# Designing a minibinder for a strand edge of glyoxalase

An exposed β-strand poses a mixed chemical problem. Its backbone offers hydrogen bonds to a partner strand, while its side chains may be charged at one position and oily at the next. The site considered here, on a glyoxalase from Actinomycetes, places glutamates, arginine and histidines alongside phenylalanine and leucine, with a tryptophan on a nearby loop. A binder has to cover the nonpolar surface without leaving polar groups cut off from both water and partners.

The structures below are computer models of the complex, and every binding outcome is a prediction drawn from them rather than a measurement.

Target sequence: MDPNKQYPPASVVPGLQSRKAAQLIEYLTGTVGFTEHARFEEHGVVLHAELLWPEGGMVMVSSHAEGTLWAREPGSAQLNVYTHDPDALYARLKAADASIIRDLQDTDYGDRGFAINDPDGNLWAFGMYRGQPLPGANGTEVQDINFEGHA

Starting minibinder, 91 residues: SSLNPGASVTEEMPAGAVKEDRTIIFSQTKDGKKITYEAKLKLLSEGDDGTVLITLTVISNESGKELTQEELDEALERFYSFLQFLAAQQQ

This is the structural model for those sequences.
């Protein structure tokens, strides 16, 4: 990553629904390396949880409920997660017997990463690509994009 | 059984946030320390616009700990925000 470039802010937060939310959270925190920021439960059912990625960003997890406007089928998400060190992450996940579905490799577009499935079947791609840098580095018509205090 | 009686406050909540008494386990993690709370919500009354008055009782789920005012305020803020978020998801 070029430290002199700005990247898109991560203000969009994915929500995952699961029929085994506690198991999914334990996998994402205990195996993958997310940190559980908050969790709300009732009678052993996860109502809502917030998992932080150490390098920035958050995902939300909730228990799937049939028959609501908000219901979404678990397992259909594909998520891209930035890591500055895909080699170390890959080695740790391989040692933990994570379900690796694409081995660690370089790509033609300058990424280095790998992909796994989680217990619900969601695809998680970990790598160094975090989108194209933001335009406006030329300095001729700079919009003040204040990422401090907003990200 | 409770090791502490906990702390209690009475709050107004928007319509749909609480329809019955509830017990919710709530936790948050800061700097690697996880604090778990038990929140008991008791519905006291419901206004004409659906706004509800509740008693929230919060106990630390760690043995022997009493909540500081700062911990209670943070827990109430988090819980209040969660209930509002949940209510918005019920539409």
């Amino acid at each position: 990553m070029d430290p002199n470039k700005q990247y898109p802010p991560a203000s969009v937060v994915p929500g995952l629904q699961s029929r085994k939310a506690a198991q999914l959270i334990e996998y994402l925190t205990g195996t993958v390396g997310f940190t559980e920021h908050a969790r709300f439960e009732e009678h052993g059912v996860v109502l809502h949880a917030e998992l932080l990625w150490p390098e920035g960003g958050m995902v939300m997890v909730s228990s799937h409920a049939e028959g609501t406007l908000w219901a979404r089928e678990p397992g259909s998400a594909q998520l891209n997660v930035y890591t500055h060190d895909p080699d170390a992450l890959y080695a740790r996940l391989k040692a933990a017997d994570a379900s690796i579905i694409r081995d660690l490799q370089d790509t033609d577009y300058g990424d280095r990463g790998f992909a796994i499935n989680d217990p619900d079947g969601n695809l998680w791609a970990f790598g160094m690509y975090r989108g194209q840098p933001l335009p406006g580095a030329n300095g001729t018509e700079v919009q003040d994009i204040n990422f401090e205090g907003h990200a | 059984s409770s090791l502490n009686p906990g702390a209690s406050v009475t709050e107004e909540m928007p319509a749909g946030a609480v329809k019955e008494d509830r017990t919710i386990i709530f936790s948050q993690t800061k700097d690697g320390k996880k604090i778990t709370y038990e929140a008991k919500l008791k519905l006291l009354s419901e206004g004409d616009d659906g706004t509800v008055l509740i008693t929230l009782t919060v106990i630390s789920n760690e043995s022997g700990k009493e909540l500081t005012q700062e911990e209670l305020d943070e827990a109430l803020e988090r819980f209040y925000s969660f209930l509002q978020f949940l209510a918005a998801q019920q539409q």

In the starting model, the binder's second strand paired with the target, with backbone hydrogen bonds joining binder I25 to target E41 and binder S27 to target R39. Binder I24 and F26 on that strand, and F79, F82 and F85 on the helix, together covered target F40, L47 and H48. Binder R22 and K34 formed salt bridges with target E42 and E36, respectively, and binder Q89 lay against target W70.

All mutations were in the binder. Each variant was made from, and compared with, the working design, meaning the best one up to that point.

## 1. I24Y + I25L + R78K

Predicted binding was reduced by I24Y + I25L + R78K. The tyrosine at strand position 24 kept contact with target L47 but lay against E42 instead of F40. Binder L25 retained the backbone hydrogen bond to target E41 without the isoleucine's packing, and the helix lysine lost the arginine's glancing contact with target F40. Poorer packing along the strand may explain the result, though no single mutation could be blamed.

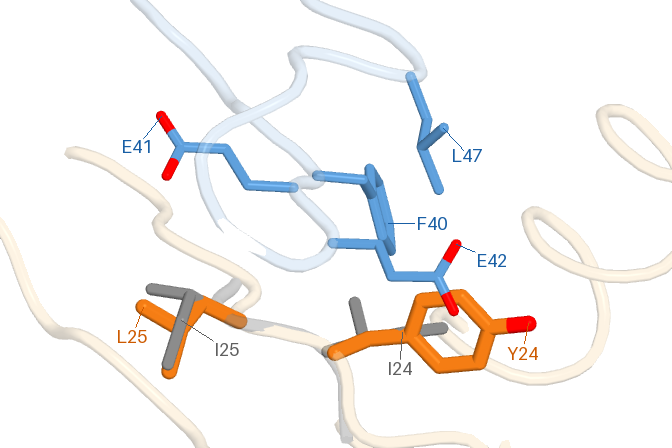
I24Y and I25L beside target F40, E41, E42 and L47, with old side chains in gray, new ones in orange and target residues in blue. Each close-up shows one of several predicted models, with close polar atoms joined by dashes; the text goes by what most predictions agree on, which may be fewer bonds.

## 2. S27Y

S27Y left predicted binding about the same. Serine had held target R39 through the backbone alone. Tyrosine preserved that pairing and added packing and hydrogen bonds with target E36 and R39, while binder I24 gained contact with target E42. Exposed charged groups are already well solvated, so the new bonds may have done little more than replace those to water. The starting sequence remained the working design.

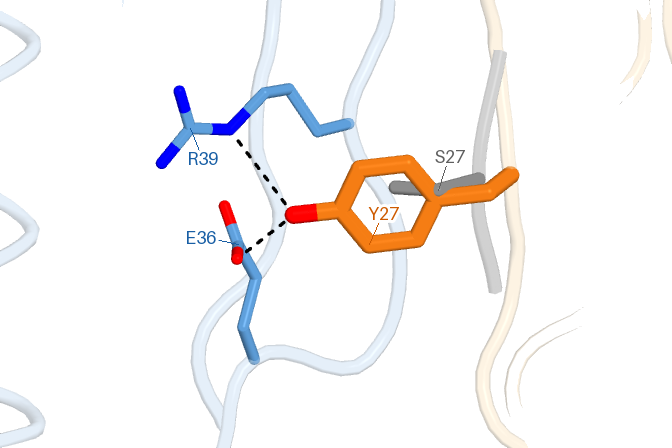
S27Y with target E36 and R39.

## 3. I24M + T29R + A88I

With I24M + T29R + A88I, the modelled interaction was essentially unchanged. Methionine, like tyrosine before it, exchanged target F40 for E42 while keeping L47. Arginine at binder position 29 only grazed target E36 and H37, as threonine had. On the helix, isoleucine turned the alanine's marginal contact with target W70 into packing and a backbone hydrogen bond. These effects may have been small or may have cancelled, and none of the mutations was kept.

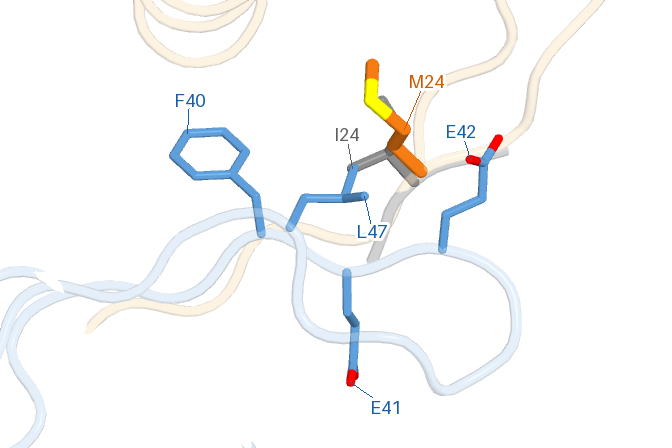
I24M among target F40, E41, E42 and L47.

## 4. F82L

The F82L variant was predicted to bind about as well as the working design. From the helix, phenylalanine had spanned target F40, L47 and H48. Leucine reached F40 and H48 but not L47, and binder Q28 newly rested on target A38. An aromatic ring thus appeared dispensable here when a fairly large hydrophobic side chain took its place. The working design retained F82.

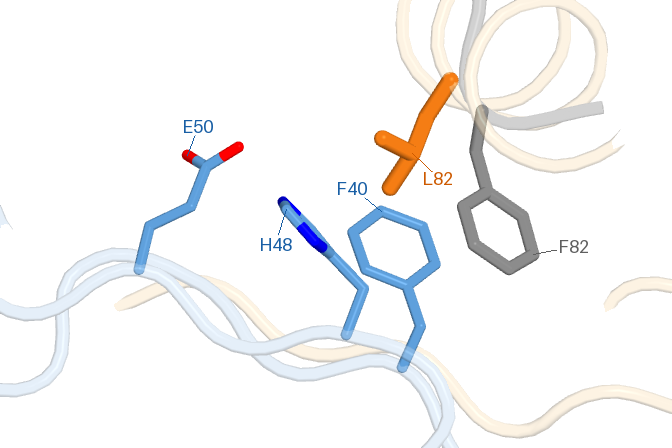
F82L near target F40, H48 and E50, with the old binder superimposed on the new pose.

## 5. L86E

L86E improved predicted binding. The leucine on the helix had made no persistent contact with the target, and glutamate only brushed target L47, so direct contacts did not explain the gain. One possibility is that a charged side chain suited a partly exposed position better than an oily one. L86E was carried forward.

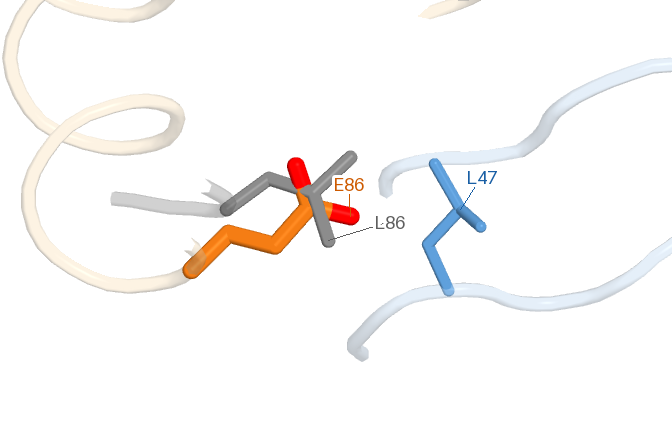
L86E next to target L47.

## 6. F26L + I59T + R78Y

The modelled interaction got stronger with F26L + I59T + R78Y. Little changed at the mutated positions: leucine sat against target A38 and F40 as phenylalanine had, position 59 on the fourth strand stayed out of contact, and tyrosine skimmed target F40 much like arginine.

The differences lay farther along the pairing strand. Binder Q28 gained a hydrogen bond to the backbone of target H37, and binder T29 gained packing against target T35 and a backbone hydrogen bond with target E36. These may have helped, but the gain could not be assigned to one mutation. All three entered the working design.

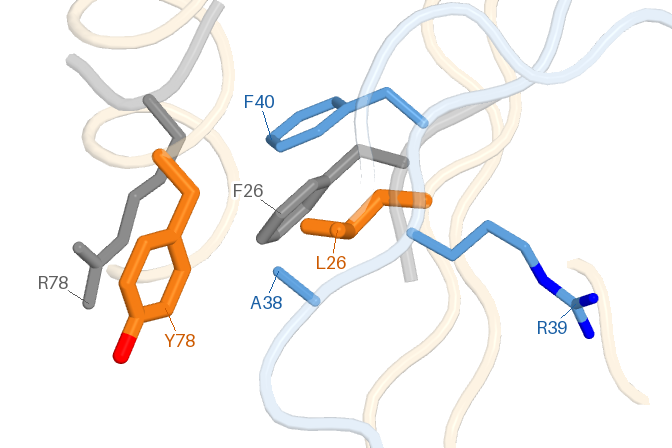
F26L and R78Y with target A38, R39 and F40.

## 7. S27N + F79E + F82V

The combination S27N + F79E + F82V was predicted to bind worse and was set aside. Asparagine kept the backbone bond to target R39 and added packing against it. On the helix, glutamate still met target F40, but put a carboxylate where an aromatic ring had been, and valine fell short of target L47. Binder L26 lost target A38 and binder Q28 lost target H37, although binder T29 and Y78 gained contacts.

Holding a charge against a nonpolar ring costs hydration, which makes F79E a plausible cause. The smaller side chain at position 82 could also have contributed.

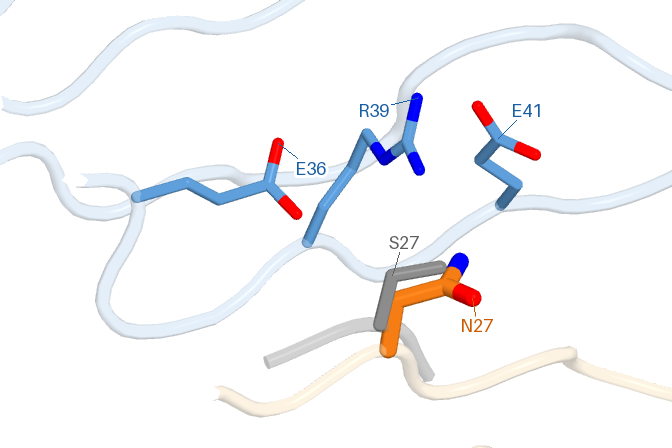
S27N alongside target E36, R39 and E41.

## 8. R22N + S27Y + E86W

R22N + S27Y + E86W weakened the modelled interaction. Asparagine at strand position 22 still touched target E42, but a neutral hydrogen bond replaced the arginine's salt bridge. Tyrosine added packing against target R39 and E41, and tryptophan settled on target L47. Elsewhere, binder Q28 let go of target H37, and binder Q89 lost its hydrogen bond to target W70.

Since S27Y alone had been neutral in the starting design, the likelier causes were the lost salt bridge and the removal of the favorable binder E86. The working design stayed as it was.

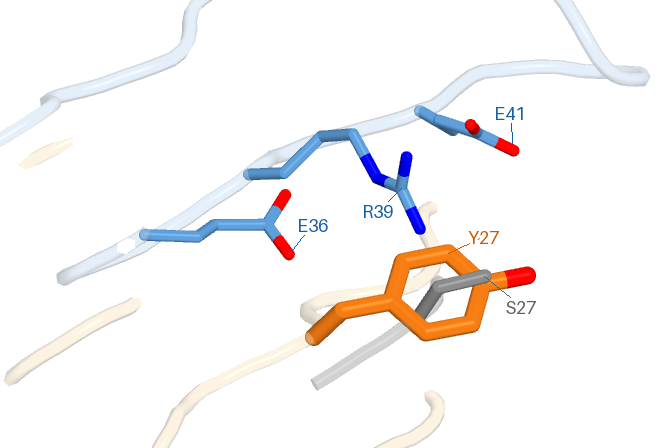
S27Y beside target E36, R39 and E41.

## 9. T29S + F82A + A88V

Predicted binding was greatly reduced by T29S + F82A + A88V, and the variant was dropped. Alanine at position 82 reached only target F40, giving up L47 and H48. Serine paired with the backbone of target H37, whereas threonine had engaged T35 and E36. Binder L26 and Q28 again lost their respective contacts with target A38 and H37.

Valine gained packing and a backbone hydrogen bond with target W70, and binder Q91 paired with target L69. These additions at the loop did not compensate. Cutting a central phenylalanine down to a methyl group was probably the main cost, although that mutation was not tested alone.

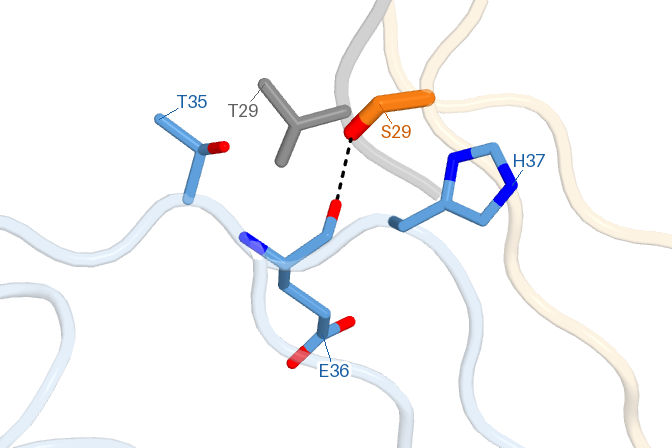
T29S with target T35, E36 and H37.

## 10. I25H + K34I + F82L

The variant carrying I25H + K34I + F82L was predicted to bind worse. Histidine preserved the backbone bond to target E41 but not the packing. Isoleucine at position 34, on the third strand, removed a positive charge near target R39, but also the possibility of a salt bridge to target E36. Leucine at position 82 this time contacted only target F40, missing H48 as well as L47.

Binder Y78 gained packing on target F40, amid other gains and losses along the interface. Because F82L had been tolerated earlier, its companions or the altered background probably mattered. Nothing was carried forward.

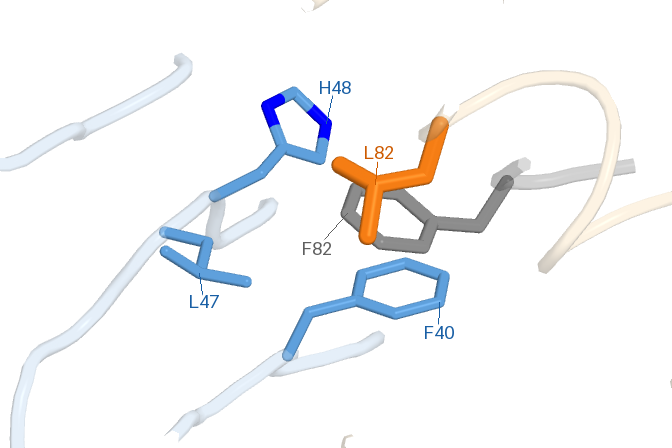
F82L with target F40, L47 and H48.

## 11. L26F + E86D + Q89M

L26F + E86D + Q89M made no appreciable difference to predicted binding and was not adopted. The restored phenylalanine touched target F40 but not A38. Aspartate kept the negative charge at position 86 with no lasting target contact, consistent with polarity mattering more there than packing. Methionine lay against target W70 without the backbone hydrogen bond seen with glutamine. Meanwhile, binder K34 regained its salt bridge to target E36, and binder I24 shifted from target F40 to E42, so gains and losses may have balanced.

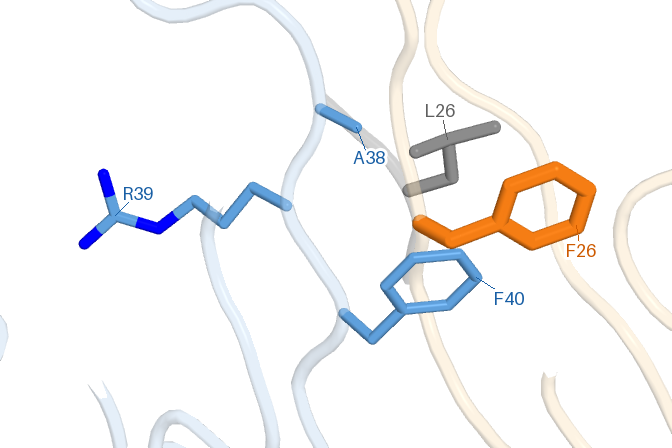
L26F near target A38, R39 and F40.

## 12. L26F

On its own, L26F left the modelled interaction about as strong as before. Phenylalanine again held target F40 and gave up A38. Binder Q28 lost target H37, and binder T29 lost target T35 while gaining a backbone bond with H37. Binder I24 reached target E42, and the salt bridge from binder K34 to target E36 returned.

Either hydrophobic residue therefore served at position 26, suggesting that F26L alone had not driven the gain in variant 6. The contact between binder Q28 and target H37 also appeared replaceable. The working design kept L26.

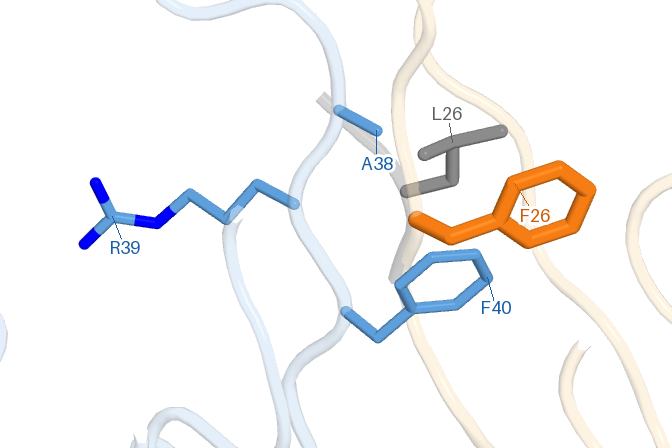
The single mutation L26F with target A38, R39 and F40.

## 13. Q28D + F82L + Q89K

The modelled interaction became much weaker with Q28D + F82L + Q89K. The short aspartate made only faint contact with target H37 and A38, where glutamine had packed and bonded to the H37 backbone. Leucine lost target L47, and lysine stayed against target W70 without the hydrogen bond. Binder T29 moved from target T35 and E36 to H37, and binder Y78 gained contacts with target A38 and E50.

Similar losses had been tolerated in other variants, so the size of the drop may have reflected loosening at the strand, hydrophobic patch and loop together, or a cost of the new charges. The variant was discarded.

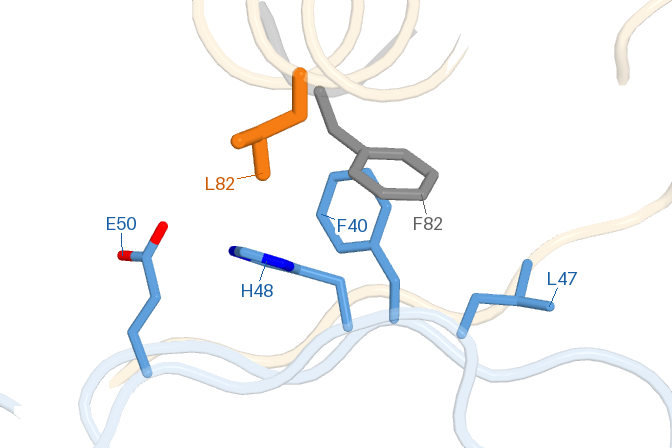
F82L among target F40, L47, H48 and E50.

## 14. L26F + Q28E + Y78R

L26F + Q28E + Y78R was predicted to bind better and became the working design. Phenylalanine retained target F40 but not A38, glutamate only grazed target H37 and A38, and arginine lost the tyrosine's slight contact with target F40. Binder T29 paired with target H37, binder I24 reached target E42, and binder K34 formed its salt bridge with target E36.

Much the same rearrangement had accompanied L26F alone without benefit. That pointed to Q28E, Y78R or the combination as the source of the gain, for reasons the contacts did not reveal.

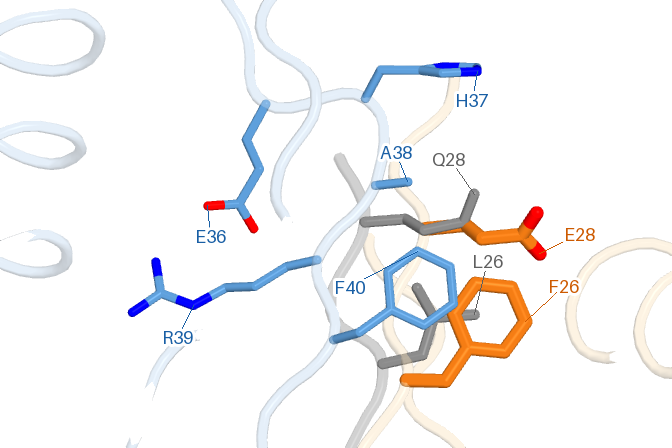
L26F and Q28E along target E36, H37, A38, R39 and F40.

## 15. A7S + I25V + T59V

Predicted binding was effectively unchanged by A7S + I25V + T59V. Binder positions 7 and 59, on the first and fourth strands, had no sustained target contact before or after. Valine at position 25 maintained the backbone bond to target E41, as might be expected when one β-branched, strand-favoring residue replaces another. These mutations were not retained.

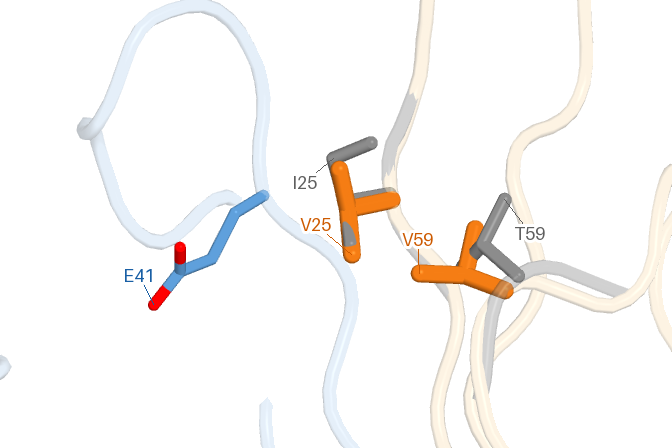
I25V and T59V, shown with target E41.

## What the predictions favor at this site

The best design overall was variant 14, which had a confidently modelled interface and was predicted to bind far better than the start.

Final sequence: SSLNPGASVTEEMPAGAVKEDRTIIFSETKDGKKITYEAKLKLLSEGDDGTVLITLTVTSNESGKELTQEELDEALERFYSFLQFEAAQQQ

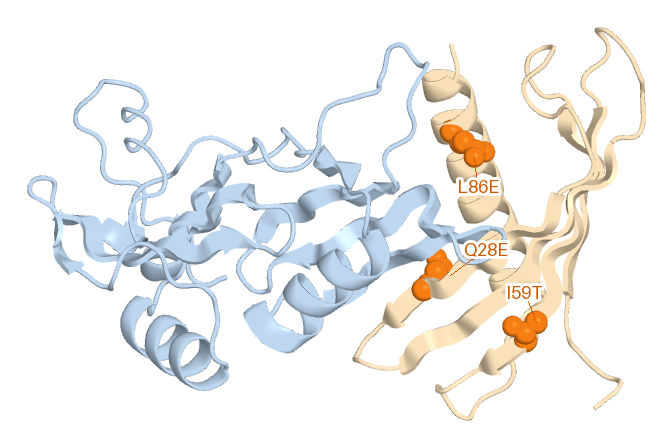
The whole final complex, with the target in pale blue, the binder in pale orange and side chains that differ from the start as orange spheres.

Its net mutations were Q28E + I59T + L86E, since positions 26 and 78 had returned to their starting residues. None of the three made a firm target contact, and only L86E had been shown to improve predicted binding by itself.

The predictions favor a binder strand whose backbone at positions 25, 27 and 29 pairs with target E41, R39 and H37. Isoleucine or valine suits position 25, and serine suffices at 27. They also favor hydrophobic cover for target F40, L47 and H48, supplied by binder I24, F26, F79, F82 and F85. Leucine can stand in at 26, and it was tolerated at 82 as a lone change. Around this core, the favored design sets positive R22 and K34 against target E42 and E36, rests Q89 on target W70, and carries glutamate at peripheral positions 28 and 86.

The cautions are less certain because they come from combined mutations. The predictions argue against a small side chain at binder position 82, a charge at 79, loss of the positive residues at 22 or 34, and loosening several parts of the interface at once. They also give no reason to add bulk at 27, 86 or 88 merely to touch more of the target.